# Substitutions in a nanobody against a YCII-related protein

The target is a YCII-related domain-containing protein from Micrococcales.

Target sequence: MAQEYVVLLHGDERVWAEAEEAARATAYAAHGRFVEQCEERGHTITGGAELAPAGTSLLVRVPEVGGAPVVTDGPFLETVEQLGGYYQVRTDDVHDLARLVAGLLLGPEDGTVEIRPVVTEGETEAAGADVAARATADA

Starting nanobody, numbered sequentially along the chain: EVQLVESGGGLVQTGGSLRLSCTASGSISNFLYIGWYRQVPGTQYELVAGIISFGYINYEDSVKGRFTISRDNAKNTLYLQMNSLKPEDTGMYYCAGKEFGESSKSWGQGTQVTVSS

All structures and binding effects described here are computed predictions, not measurements.

## 1. Y33F and F100P

Combining Y33F in CDR1 with F100P in CDR3 gives a variant far inferior by the score to the starting design, our baseline. No reliable pose emerges. Originally, Y33 hydrogen-bonds to the target's E39, and F100 lies against target strand residues I45 to G48. Phenylalanine lacks the bonding hydroxyl, while proline removes a broad ring and constrains the backbone, so either could be responsible.

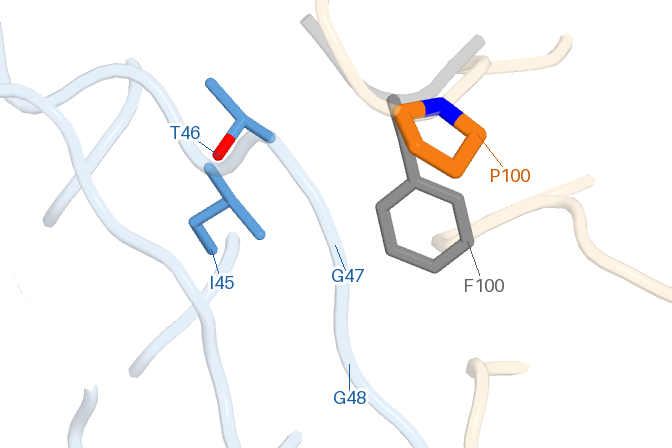
F100P beside target residues I45 to G48, with the old side chain gray, the new one orange and the target's residues blue. These views use one predicted model apiece and draw its polar contacts as dashes; some don't hold up in repeat predictions, and the text doesn't count them.

## 2. Y33M and F54S

With Y33M and the CDR2 substitution F54S, the score is far inferior, and the nanobody cannot be placed confidently. The baseline's F54 nestles among the target's L9, H31, A49, E50, G85 and Y87. Serine probably leaves this pocket unfilled, while methionine cannot reproduce tyrosine's hydrogen bond.

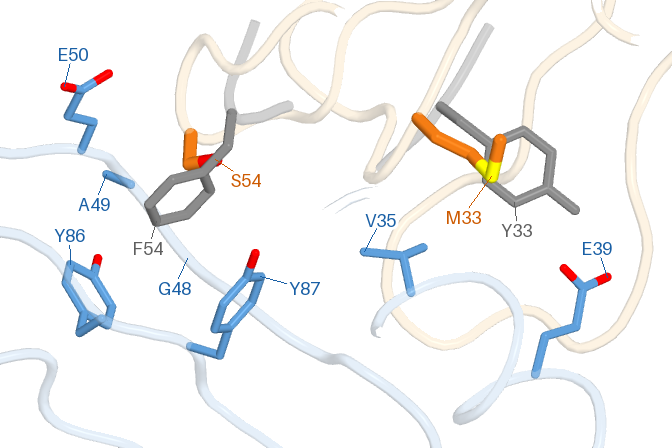
F54S and Y33M, with target residues including V35, E39, A49 and Y87.

## 3. S53V and Y56F

The CDR2 pair S53V and Y56F is superior by the score and becomes the baseline. Serine had no lasting contact, whereas valine rests against the target's Y87. F56 covers the same helix residues as tyrosine did, the target's Y28, A29 and G32, although the binder's I52 loosens from G32. The added nonpolar contact plausibly helps, but neither substitution is tested alone.

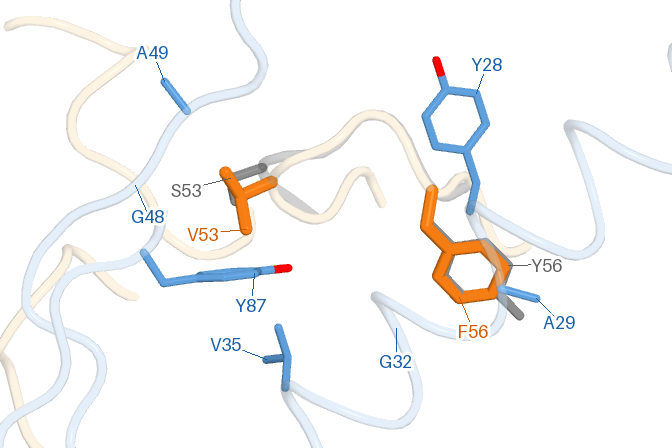
Y56F and S53V, with target residues including Y28, A29, G32 and Y87.

## 4. Y33G and F54W

A variant carrying Y33G and F54W scores as inferior to the new baseline. Tryptophan keeps phenylalanine's pocket contacts and adds hydrogen bonds to the target backbone at A49 and Y86. Glycine, however, gives up both the bond to target E39 and the packing that Y33 now makes on V35. That loss may outweigh any gain, or tryptophan may itself be a poor fit.

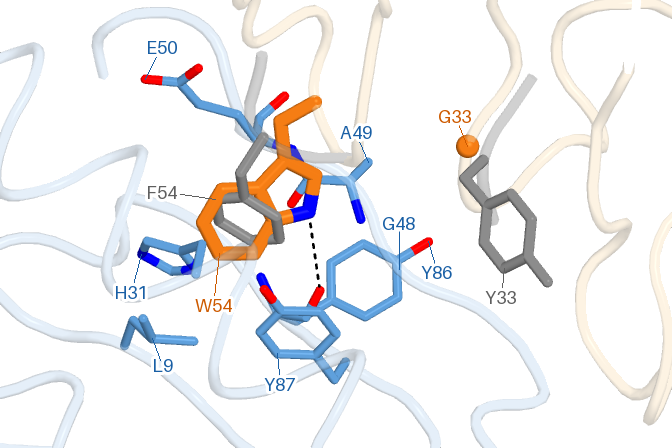
F54W and Y33G, with target residues including L9, H31, A49 and Y86.

## 5. Y33S and F100W

Y33S together with F100W is also inferior by the score. W100 covers the same target strand as phenylalanine, but S33 holds neither V35 nor E39, suggesting that a hydroxyl needs tyrosine's reach here. CDR2 contacts also shift: I52 and V53 gain packing on the target helix, while F54 leaves the target's L9 and G85.

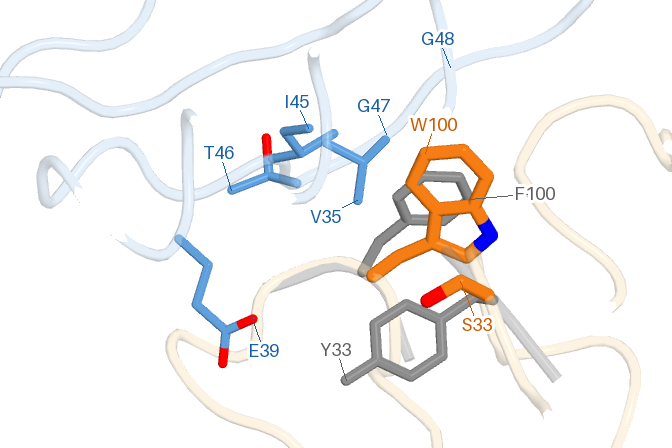
F100W and Y33S, with target residues V35, E39 and I45 to G48.

## 6. F54Y and G101T

Pairing F54Y with G101T in CDR3 yields a far inferior score. Tyrosine retains most pocket contacts and hydrogen-bonds to the target backbone at A49 and Y86. Yet the backbone hydrogen bond between binder G101 and target I45 disappears, as does the one from binder Y33 to target E39. Threonine's branched side chain may obstruct the close approach that backbone pairing requires.

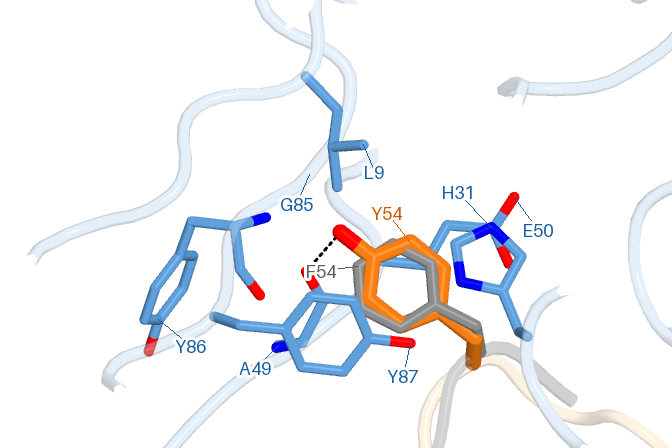
F54Y, with target residues including L9, H31, A49, Y86 and Y87.

## 7. I52L and G101A

I52L and G101A leave the score essentially level, so the baseline stays. Leucine packs against the target's H31 and V35, where isoleucine only grazed G32 and V35. Alanine preserves the backbone bond to target I45 and adds contact with T46. Position 101 apparently has room for a methyl group, though the extra packing brings no clear net benefit.

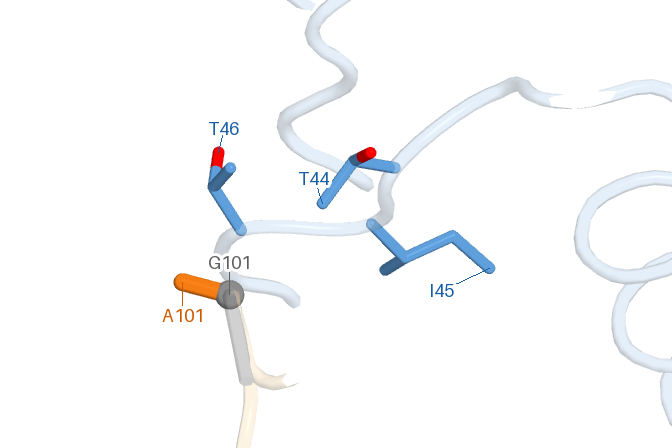
G101A beside target residues T44, I45 and T46.

## 8. G55Y and F100M

With G55Y in CDR2 and F100M, the variant is far inferior by the score. Glycine had no stable contact, and tyrosine merely brushes the target's E50. Methionine covers target T46 to G48 but loses I45, while binder I52 and F54 gain helix contacts. A flexible chain may cover the strand less well than a ring, and the CDR2 loop may depend on glycine's backbone freedom.

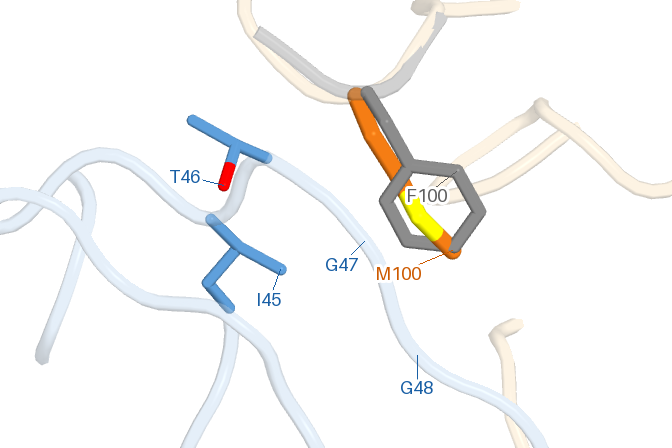
F100M beside target residues I45 to G48.

## 9. I52Y and S103K

Introducing I52Y along with S103K in CDR3 produces a superior score, and both are carried forward. Where isoleucine made only glancing contact, tyrosine packs on the target's G32 and V35 and hydrogen-bonds to E36. K103 just reaches target T44, which serine did not. Tyrosine seems the likelier contributor, since its ring suits the exposed helix face and its hydroxyl suits the neighboring carboxylate.

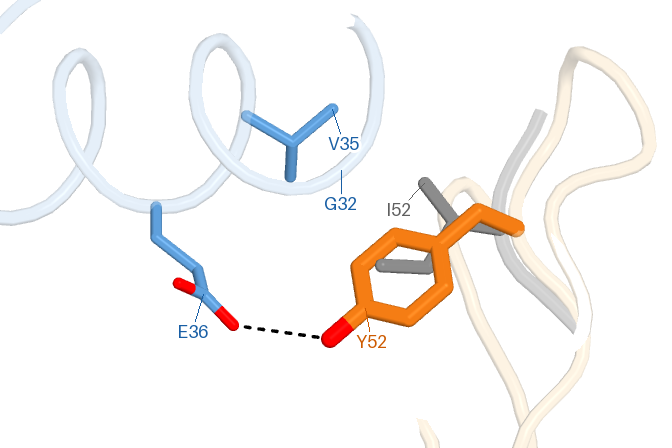
I52Y beside target residues G32, V35 and E36.

## 10. L32M and Y52K

L32M in CDR1 plus Y52K ranks as inferior to the updated baseline. Lysine forms a salt bridge with the target's E36 but abandons V35. Methionine keeps leucine's contacts with target V35 and I45 and extends to E39, while binder Y33 loses its hold on both V35 and E39. The longer M32 may crowd its neighbor, and an exposed salt bridge may not repay the lost packing.

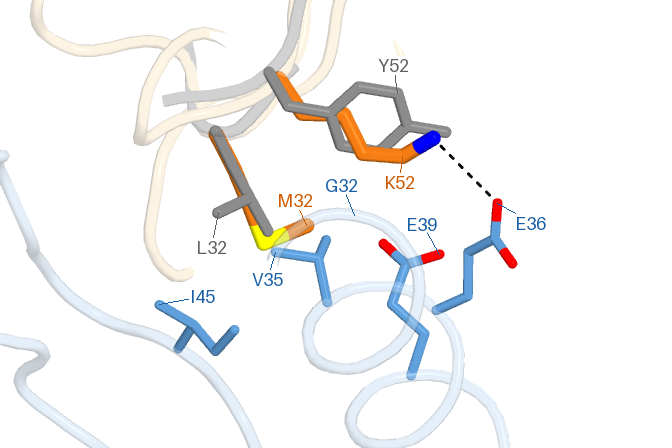
Y52K and L32M, with target residues G32, V35, E36, E39 and I45.

## 11. L32T and F54I

By the score, L32T with F54I is superior, and this variant becomes the baseline. Threonine still meets the target's V35 and I45. Isoleucine retains only H31, A49 and Y87 of the target pocket, and binder Y33 no longer packs on V35, though it still bonds to E39. These reduced contacts do not explain the improvement; the smaller side chains may simply fit with less strain.

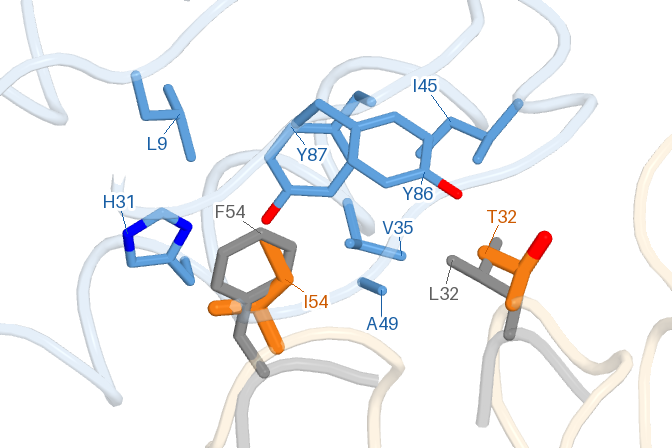
F54I and L32T, with target residues including H31, V35, I45, A49 and Y87.

## 12. V53Q and G55K

The variant with V53Q and G55K is far inferior by the score and has no dependable pose. In the baseline, V53 sits against the target's G48 and Y87, and G55 skims Y28 and E50. Glutamine puts a longer, polar group on a nonpolar contact, and lysine replaces a glycine that may shape the loop.

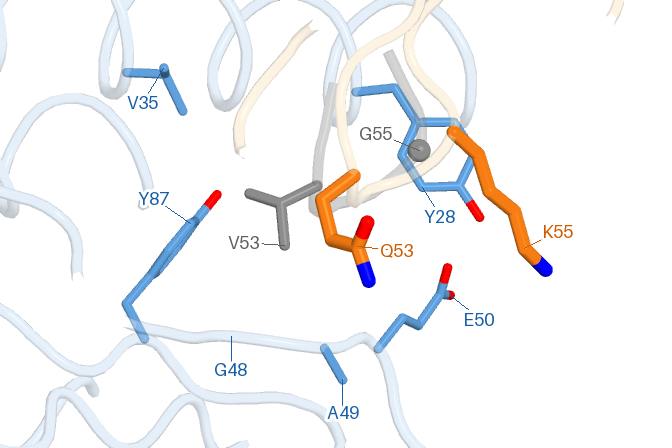
V53Q and G55K, with target residues including Y28, G48, E50 and Y87.

## 13. I54W and K98I

Making I54W together with K98I in CDR3 gives an inferior score. Tryptophan fills the wider pocket again and bonds to the target backbone at Y86. Isoleucine touches target E39 but cannot keep lysine's salt bridge, which binder K105 takes over. Binder Y33 also loses its bond to E39, and F56 leaves target A29. A fuller pocket does not appear to offset these disturbances.

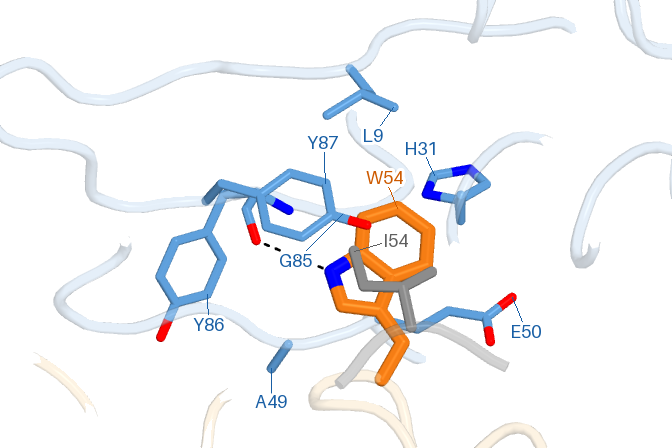
I54W, with target residues including L9, H31, A49, Y86 and Y87.

## 14. N58D and F100W

N58D in CDR2, combined with F100W, scores as far inferior, with no trustworthy pose. N58 had no persistent target contact, and W100 could lie on the target strand in variant 5, so contacts alone offer little explanation. The added negative charge may be unwelcome against this acidic target, although tryptophan could share the blame.

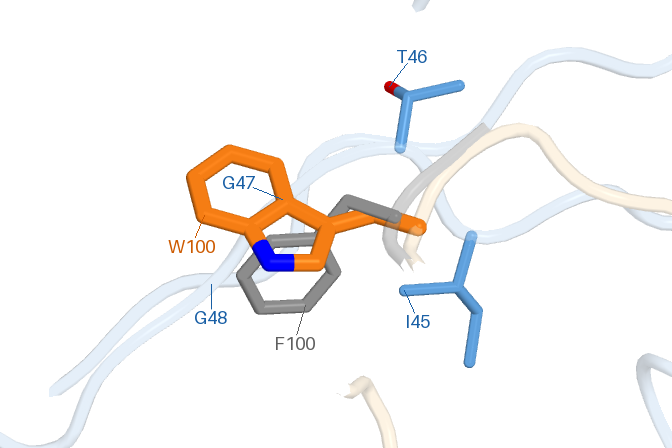
F100W, with target residues I45 to G48.

## 15. Y52E and N58E

The two glutamates of Y52E and N58E make the score far inferior. E52 keeps contact with the target's V35 but loses G32 and the hydrogen bond to E36, while position 58 remains unengaged. Repulsion from the target's E36 and loss of the tyrosine ring are both plausible causes.

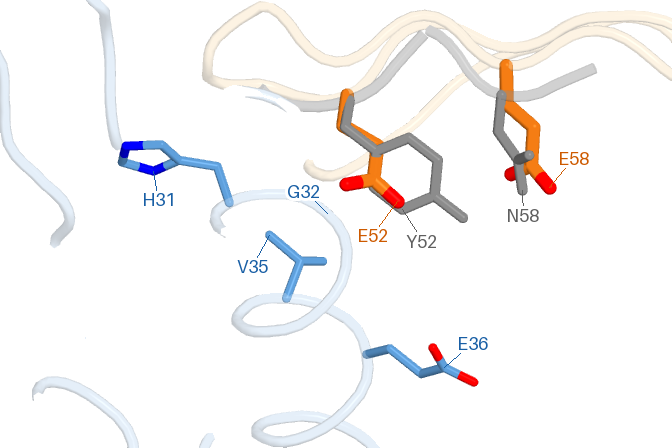
Y52E and N58E, with target residues H31, G32, V35 and E36.

## 16. T32Y and G55E

For T32Y with G55E, the score is far inferior and the binding pose is unresolved. Tyrosine may be too large for threonine's place against the target's V35 and I45. Glutamate removes the loop glycine and could bring a like charge close to target E50.

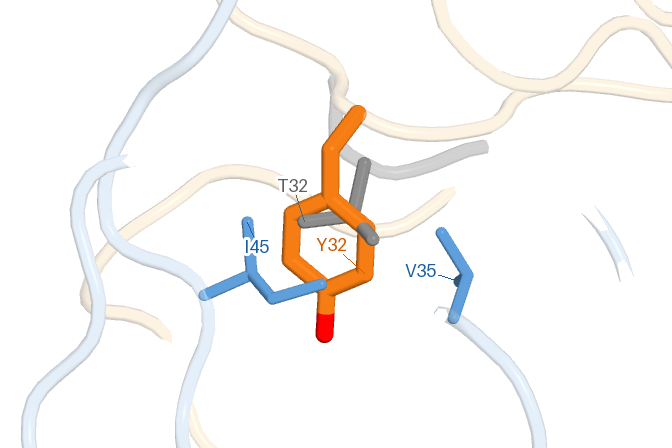
T32Y laid onto the earlier design's pose, beside target residues V35 and I45.

## 17. I54R and F56I

I54R and F56I together prove far inferior by the score. Arginine enters the pocket and hydrogen-bonds to the target's H31, but probably pays a price for burying its charge. I56 touches target Y28 and H31 while giving up A29 and G32, small residues that a flat ring may cover better.

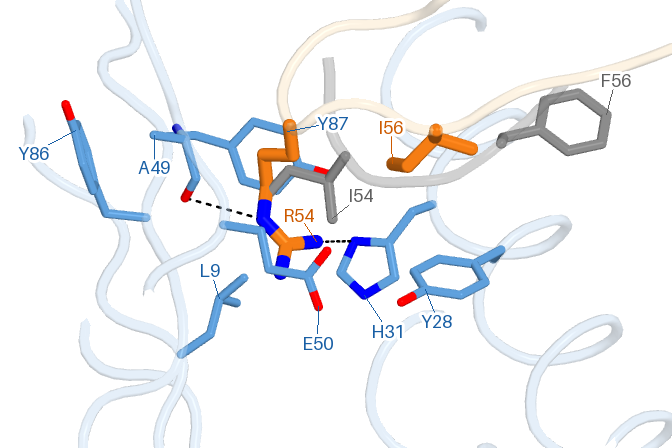
I54R and F56I, with target residues including L9, Y28, H31, A49 and Y87.

## What this target wants from a binder

The best design is variant 11, carrying L32T, I52Y, S53V, F54I, Y56F and S103K. It is far superior to the start by the score, and its interface is predicted with confidence.

Final sequence: EVQLVESGGGLVQTGGSLRLSCTASGSISNFTYIGWYRQVPGTQYELVAGIYVIGFINYEDSVKGRFTISRDNAKNTLYLQMNSLKPEDTGMYYCAGKEFGEKSKSWGQGTQVTVSS

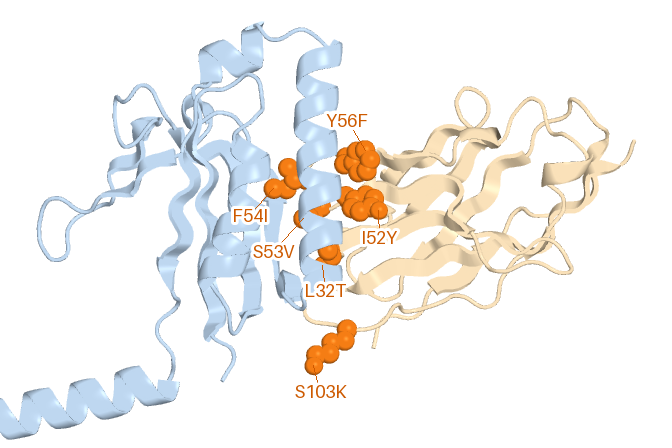
The final complex, with the target pale blue, the binder pale orange and side chains that differ from the start as orange spheres.

Because substitutions came in pairs, preferences at single positions remain inferences. Along the target helix, the predictions favor aromatic rings at binder positions 52 and 56, with Y52 bonding to target E36. They also favor binder Y33 and K98 as partners for target E39: every variant that loses the Y33 hydrogen bond is inferior.

Between helix and strands, the predictions favor compact side chains: threonine at binder position 32 against target V35 and I45, valine at 53 against G48 and Y87, and isoleucine at 54 against H31, A49 and Y87. On the target's I45 to G48 strand, they favor binder F100, followed by glycine or alanine at 101 to preserve the backbone bond.

The predictions argue against bulky replacements for binder G55, acidic residues at 52 or 58, a large ring at 32, and serine or arginine at 54. Extra contacts with the target are not enough to raise predicted affinity, especially when the bonds to E39 or I45 are lost along the way.